Engineer: The target is a SUF system NifU family Fe-S cluster assembly protein from a Chloroflexota bacterium: MSTLYTEIIQDAYKHPAHRGELPEHTHAFEDENPLCGDTLRIEVVVEDGAIADARFQGRGCAISQASAELMLDRMIGQSVDEVSVLNREVVLEELGIPSISPARLKCALLSIEVLKRAVIKDF

The starting binder is a nanobody: QVQLVESGGGLVQAGGSLRLSCAASESIAGMNLTGWFRQAPGPEREFVATIRGLFGSTYYRNSVKGRFTISRDNAKNTVYLQMNNMKPEDTAVYYCAANVIIDDSLGIFEDYWGQGTQVTVSS

Modelled complex:
Amino acid sequence: MSTLYTEIIQDAYKHPAHRGELPEHTHAFEDENPLCGDTLRIEVVVEDGAIADARFQGRGCAISQASAELMLDRMIGQSVDEVSVLNREVVLEELGIPSISPARLKCALLSIEVLKRAVIKDF
Amino acid sequence: QVQLVESGGGLVQAGGSLRLSCAASESIAGMNLTGWFRQAPGPEREFVATIRGLFGSTYYRNSVKGRFTISRDNAKNTVYLQMNNMKPEDTAVYYCAANVIIDDSLGIFEDYWGQGTQVTVSS
Repeated sequence: MSTLYTEIIQDAYKHPAHRGELPEHTHAFEDENPLCGDTLRIEVVVEDGAIADARFQGRGCAISQASAELMLDRMIGQSVDEVSVLNREVVLEELGIPSISPARLKCALLSIEVLKRAVIKDF
Repeated sequence: QVQLVESGGGLVQAGGSLRLSCAASESIAGMNLTGWFRQAPGPEREFVATIRGLFGSTYYRNSVKGRFTISRDNAKNTVYLQMNNMKPEDTAVYYCAANVIIDDSLGIFEDYWGQGTQVTVSS
């Protein structure tokens, strides 16, 4: 793994801008990774088809937490339609890990799996 | 093989502004990531800001959000860091860095670092 990406992941894990609660949220979803027990809850404010704000909470490894931080930072201010195009390639590029074990892949992808359900499964 | 040269460092009073430049010896449009890192005496090197991909998505260390802006000019192969409302704790050697993926399927990539430029913020 790149030293540059290692430092970015550590910063996102240790000093996240988007960790916490969002009491005014319009959308939310929570899930866990059954392989390692990582949990993730994402709360979103959707206004006029766009993500106005988002926060995450949960427990897990640095990969799952950094992935949540980076994906929320990327998506705040964007249309909810842009969430539908997030995929494993985008997540792995943001983390700088182009090749990853299946177990770690599940940790990395938890963020977009939860985010997609949060913004689409309002009901 | 990639050489990165920083410029624009110096002494500034608290609340002031500086703009750092990083000139690359090769096209930055093809680089996976370019960014700025810093090291104060004693502590480990820390992430400051990155600009990534063909579309130039950015990510910032939380403590510099709203004060620092990373940008790039692909035609000039130059990455900039605009630093506003500077604080004494921003005092550090600032390094430009880049990541180039050599072989995506094998996970082979290389990091390149500049020599650094001193930034000092007096109180």

Where does it sit?

Analyst: It covers the target's N-terminal helix, around Leu4, Tyr5 and Ile8, and an acidic helical surface that includes Glu69, Asp73 and Glu94. Numbering runs sequentially along each chain and follows no antibody scheme. All structures and binding outcomes here are computed, and none has been measured.

Engineer: Each mutant builds on the running best, and only improvements carry forward. What is the expected affinity change for N32R?

Analyst: An increase, so it becomes the running best. In the binder's CDR1, Asn32 hydrogen bonds to target Tyr5. Arg32 instead lies against target Gly96, while binder Leu33 gains contact with target Ile8. A long, positive side chain may suit this acidic neighbourhood, though no salt bridge appears in this mutant.

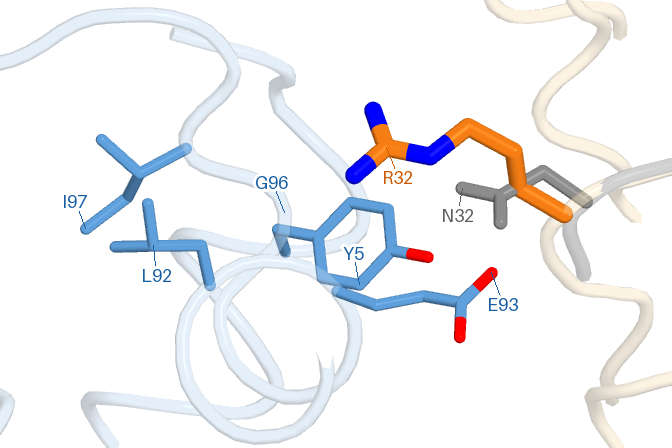
N32R, with the old side chain in gray, the new one in orange, and target residues including Tyr5, Glu93 and Gly96 in blue. Here and below, any dashes link polar atoms that lie close in one sampled model; the discussion ignores those that don't recur across predictions.

Engineer: Does Y59V with D111E hurt or help binding?

Analyst: It is predicted to hurt badly. Tyr59 in CDR2 rests against target Ala12, Glu69, Leu70 and Asp73 and hydrogen bonds to Glu69, whereas the smaller valine hardly reaches the target. In CDR3, Glu111 keeps the aspartate's hydrogen bonds to target Ser2 and the backbone of Thr3 and Leu4. That suggests the lost ring matters more, although neither mutation is isolated.

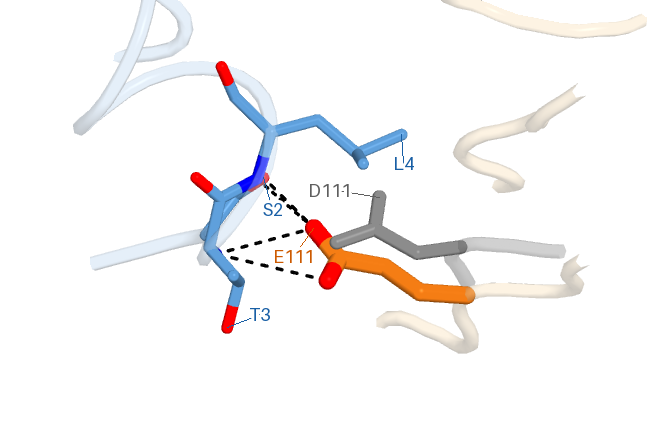
D111E beside target Ser2, Thr3 and Leu4.

Engineer: If the binder carried F55Y, would binding get stronger?

Analyst: No, predicted binding stays about the same, so Phe55 remains. Neither ring at this CDR2 position makes a consistent target contact, which probably leaves the added hydroxyl with little to do.

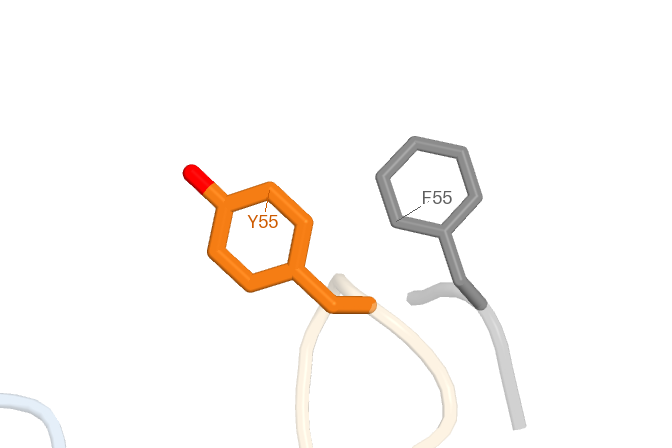
F55Y, with no target residue near enough to be drawn.

Engineer: What affinity change is expected for L33A with Y59F?

Analyst: A large decrease. Binder Leu33 touches target Leu4, Tyr5 and Ile8, but alanine reaches only Tyr5, and binder Ala97 and Trp113 also lose target Leu4. Binder Phe59 preserves the ring's packing but lacks the hydroxyl that bonds to target Glu69. Thinner hydrophobic packing, the missing bond or both could be responsible.

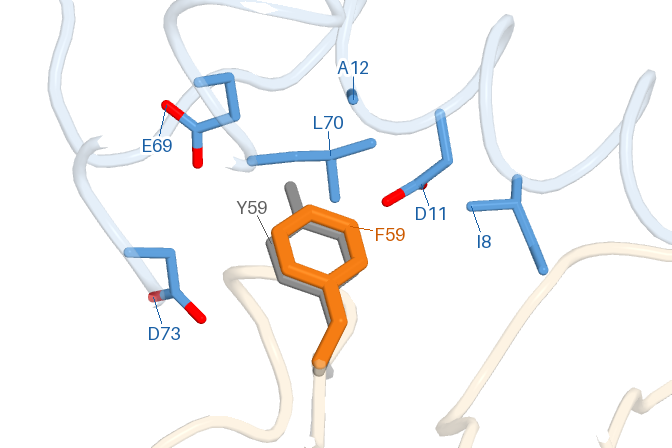
Y59F among target Ala12, Glu69, Leu70 and Asp73.

Engineer: Say whether T58N with F109D hurts or helps.

Analyst: It helps in the prediction, and both mutations join the running best. Position 58 in CDR2 only grazes target Asp73 before and after. In CDR3, Phe109 leans on target Pro98, while Asp109 just brushes target Ser2. Binder Arg32 moves from target Gly96 to a hydrogen bond with Tyr5. These contacts don't clearly explain the gain.

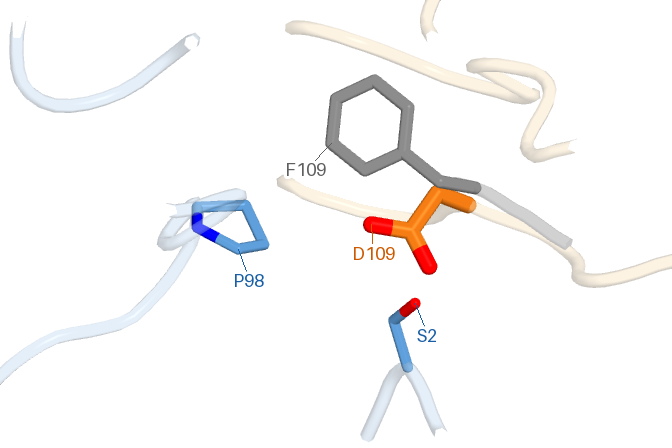
F109D near target Ser2 and Pro98.

Engineer: Would L33W with D111W strengthen binding?

Analyst: No, modelled binding weakens sharply. Binder Leu33 touches target Tyr5, and binder Asp111 hydrogen bonds to target Ser2 and the backbone of Thr3 and Leu4. The mutant cannot be placed reliably, so its contacts are unknown. A small carboxylate suits the exposed backbone amides at the start of a helix, and two tryptophans may both remove that pairing and crowd the site.

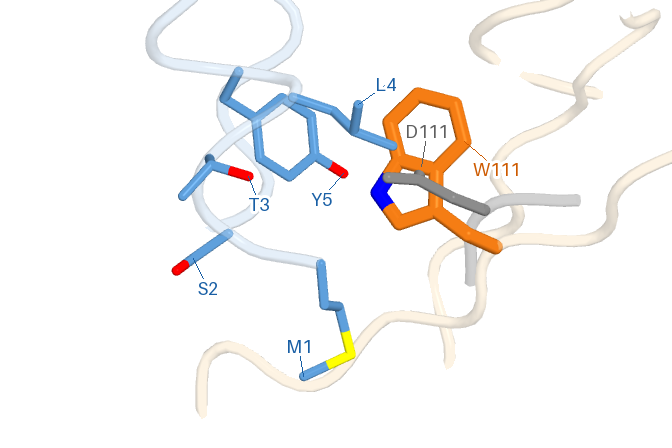
D111W at the target's N-terminus, from Met1 to Tyr5.

Engineer: What is the expected affinity change for F55Y with N99Q?

Analyst: A steep decrease. In the running best, Phe55 now touches target Arg74 and Val90, and tyrosine shifts to target Glu93. Gln99 in CDR3 meets target Tyr5 as the asparagine does, but binder Arg32 loses its hydrogen bond to that residue. The longer glutamine may fit poorly among these particular neighbours, though the pair leaves the cause open.

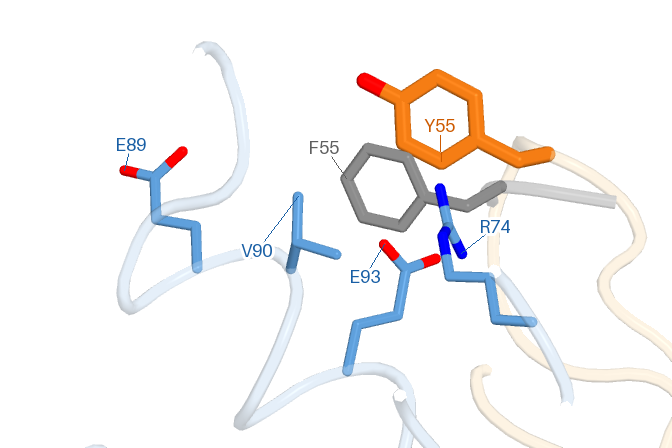
F55Y near target Arg74, Glu89, Val90 and Glu93.

Engineer: Do N58T, N99L and D111F together hurt or help?

Analyst: They are predicted to hurt severely, and no dependable binding arrangement emerges. N58T restores the starting residue at a marginal contact. The other two put hydrophobic groups where binder Asn99 meets target Tyr5 and binder Asp111 bonds to the target's N-terminus. A phenylalanine side chain cannot make those hydrogen bonds, which is plausibly part of the loss.

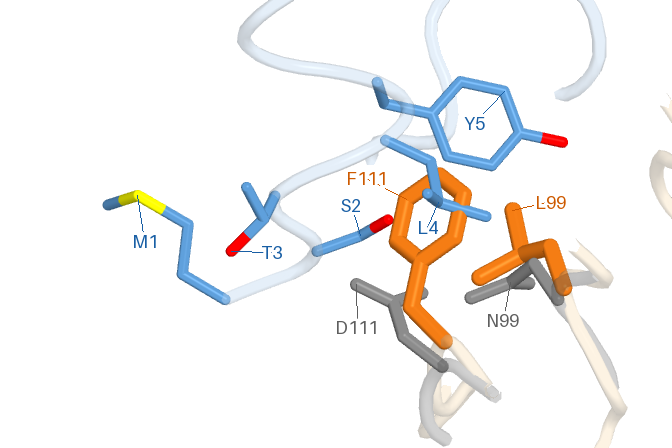
D111F and N99L, with the mutant laid onto the earlier design's pose beside target Met1 to Tyr5.

Engineer: If this running best carried F55Y alone, would it bind more strongly?

Analyst: No, computed binding is about the same, and the mutation is not kept. Packing against target Arg74 and Val90 gives way to a backbone hydrogen bond with Arg74, perhaps an even trade. This points to N99Q, alone or in combination, as the trouble in the earlier pairing with F55Y.

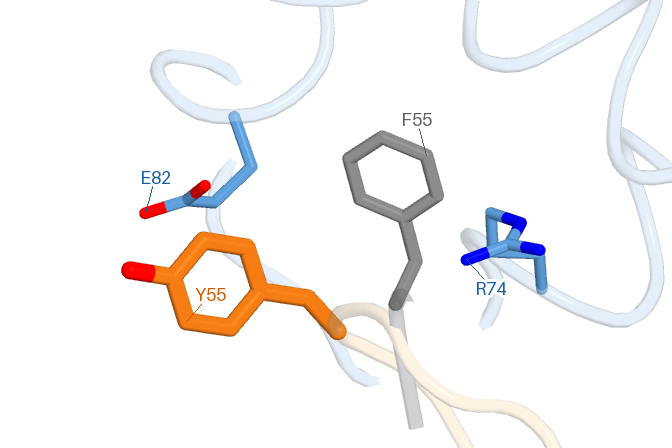
F55Y, with the old binder laid onto the new pose near target Arg74 and Glu82.

Engineer: How is affinity expected to change for R32N with D111S?

Analyst: It is expected to fall a long way. Binder Asn32 still hydrogen bonds to target Tyr5 but loses the arginine's contact with target Glu93. Binder Ser111 touches target Leu4 yet makes none of the aspartate's hydrogen bonds. New bonds from CDR2 to target Glu93 and Glu94 apparently fail to compensate.

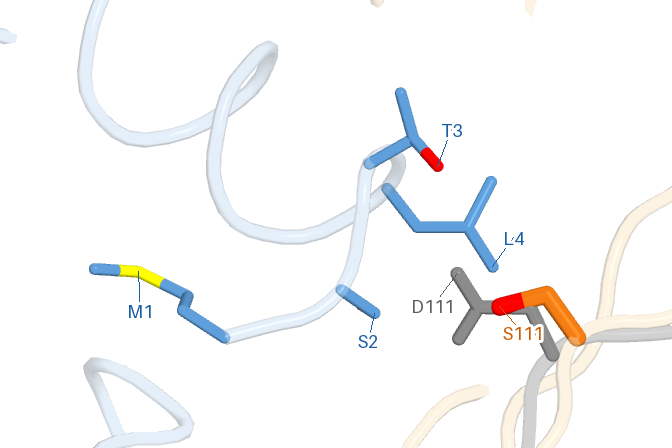
D111S beside target Met1, Ser2, Thr3 and Leu4.

Engineer: Say whether T50K, R52H and N99Q together hurt or help.

Analyst: They help predicted binding, and all three enter the running best. In CDR2, Lys50 keeps the threonine's contact with target Ile8 and adds a salt bridge to target Glu94 and a hydrogen bond to its backbone. Binder His52 gives up the arginine's bridge to Glu94 but touches it and hydrogen bonds to target Glu93, which also gains a salt bridge from binder Arg32.

Binder Gln99 leaves target Tyr5 and bonds to the backbone of Gly96. The acidic patch seems better matched, and glutamine's value may depend on its neighbours, but no single mutation can take the credit.

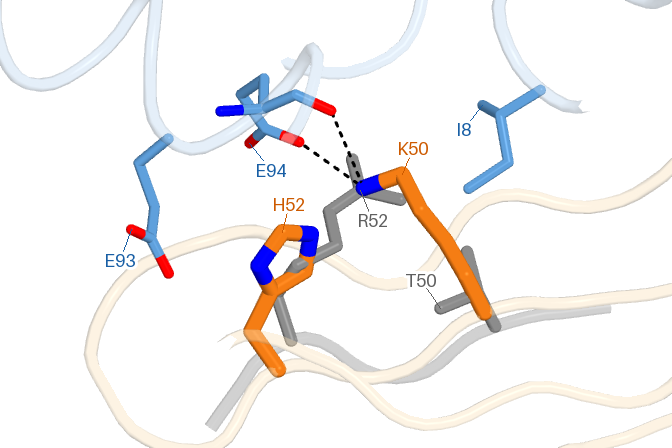
R52H and T50K with target Ile8, Glu93 and Glu94.

Engineer: Would binding get stronger with F55H and A98V?

Analyst: No, it is predicted to weaken greatly. Binder His55 retains the backbone hydrogen bond to target Arg74 but loses the packing that phenylalanine now makes against target Glu89, Val90 and Glu93. Position 98 in CDR3 scarcely meets target Leu4 either way. The lost packing is a likely cause, though valine could also disturb the binder's loop.

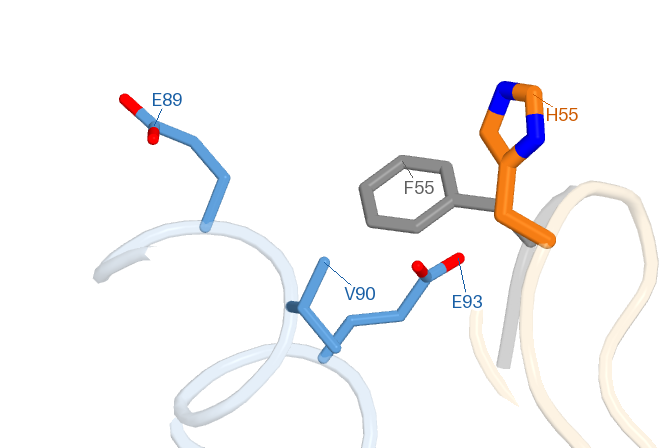
F55H beside target Glu89, Val90 and Glu93.

Engineer: What is the expected affinity change for R32V, H52R and D111L?

Analyst: A large decrease, with no trustworthy placement on the target. The mutations remove binder Arg32 and His52, which both engage target Glu93, and binder Asp111, which bonds to the backbone of target Leu4. Valine and leucine cannot replace those polar interactions, so two parts of the interface probably suffer at once.

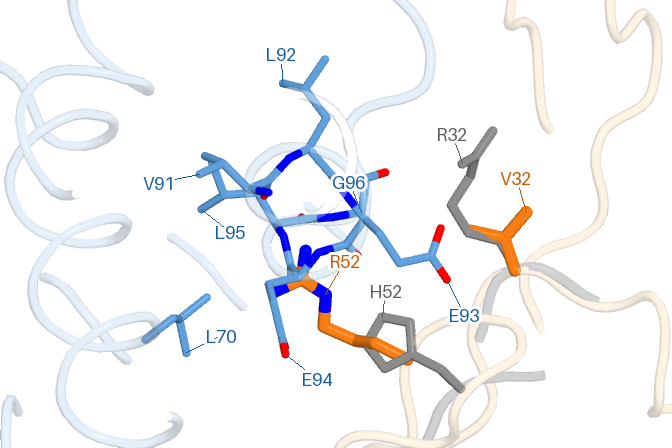
H52R and R32V, with the mutant laid onto the earlier design's pose near target Glu93, Glu94 and Gly96.

Engineer: Does S57W with G107M hurt or help?

Analyst: It hurts modelled binding heavily. Ser57 in CDR2 hydrogen bonds to target Glu94, and tryptophan exchanges that bonding for packing against target Arg74, Val90 and Glu94. Met107 in CDR3 settles against target Pro98 and Ser99, which glycine only skims. Binder Lys50 also loses its bond to the Glu94 backbone. Added bulk seems a poor substitute for polar pairing here.

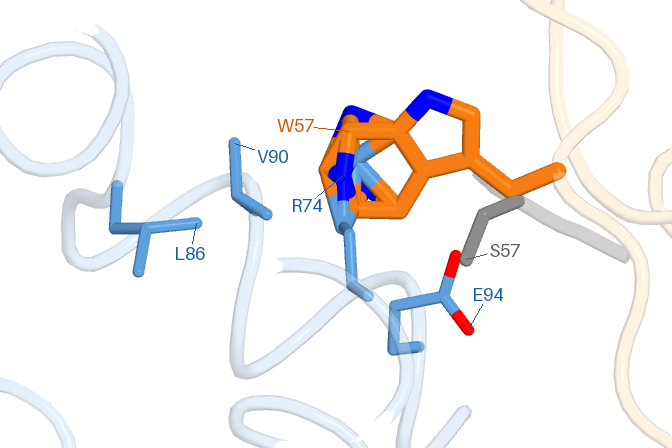
S57W among target Arg74, Leu86, Val90 and Glu94.

Engineer: If the binder carried L54M, S57G and Y59N, would it bind more tightly?

Analyst: No, predicted binding is far weaker, and the mutant's position is too uncertain to assign contacts. Leu54 in CDR2 has little contact to lose. Glycine, however, removes the binder's Ser57 hydroxyl beside target Glu94, and asparagine removes its Tyr59 ring from target Glu69 and Leu70. Those two are the likelier causes.

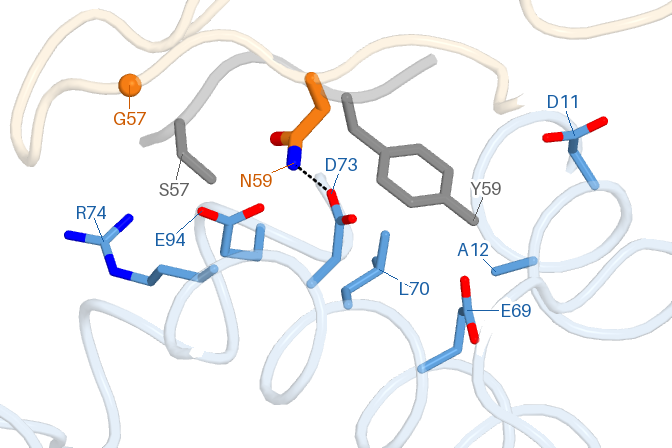
Y59N and S57G near target Glu69, Leu70, Asp73 and Glu94.

Engineer: What affinity change is expected for Q99F?

Analyst: A decrease. Binder Phe99 gains packing against target Ser2 and Tyr5 but forfeits the glutamine's hydrogen bond to the backbone of target Gly96. Binder Arg32 also loses Gly96, and binder Lys50 its bond to the backbone of target Glu94. In this setting, holding that stretch of backbone appears to be worth more than the extra ring.

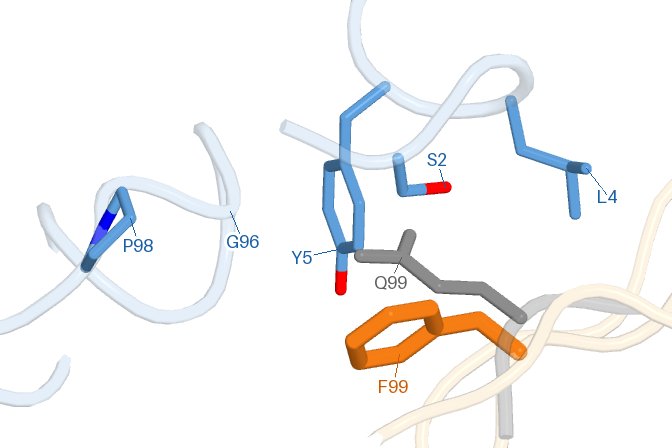
Q99F among target Ser2, Leu4, Tyr5, Gly96 and Pro98.

Engineer: Which design is best overall?

Analyst: The one carrying N32R, T50K, R52H, T58N, N99Q and F109D. It is predicted to bind far better than the start, with a confidently modelled interface. Its sequence is: QVQLVESGGGLVQAGGSLRLSCAASESIAGMRLTGWFRQAPGPEREFVAKIHGLFGSNYYRNSVKGRFTISRDNAKNTVYLQMNNMKPEDTAVYYCAAQVIIDDSLGIDEDYWGQGTQVTVSS

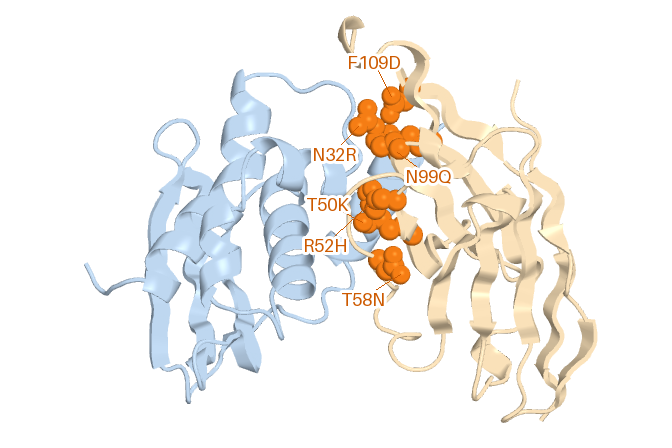
The whole final complex, with the target in pale blue, the binder in pale orange and the side chains that differ from the start as orange spheres.

Engineer: What does this target want from a binder?

Analyst: The predictions favor positive charges and hydrogen bond donors around target Glu93 and Glu94, supplied by binder Arg32, Lys50, His52 and a small Ser57. Alongside Lys50 and His52, they favor glutamine at binder position 99, reaching the backbone of target Gly96. They also favor a large aromatic ring at binder position 55, tyrosine at 59 to pack and bond at target Glu69, and aspartate at 111 against the start of the target's first helix. Binder Leu33, Phe37, Phe47, Ala97 and Trp113 give hydrophobic cover to target Leu4 and Ile8.

The changes to avoid, on these predictions, are replacing binder Asp111 or Tyr59, making Leu33 much smaller or larger, and trading hydrogen bonds for bulk at 57 or 99. Most of that evidence comes from combined mutations, so it supports the overall pattern more firmly than any one substitution.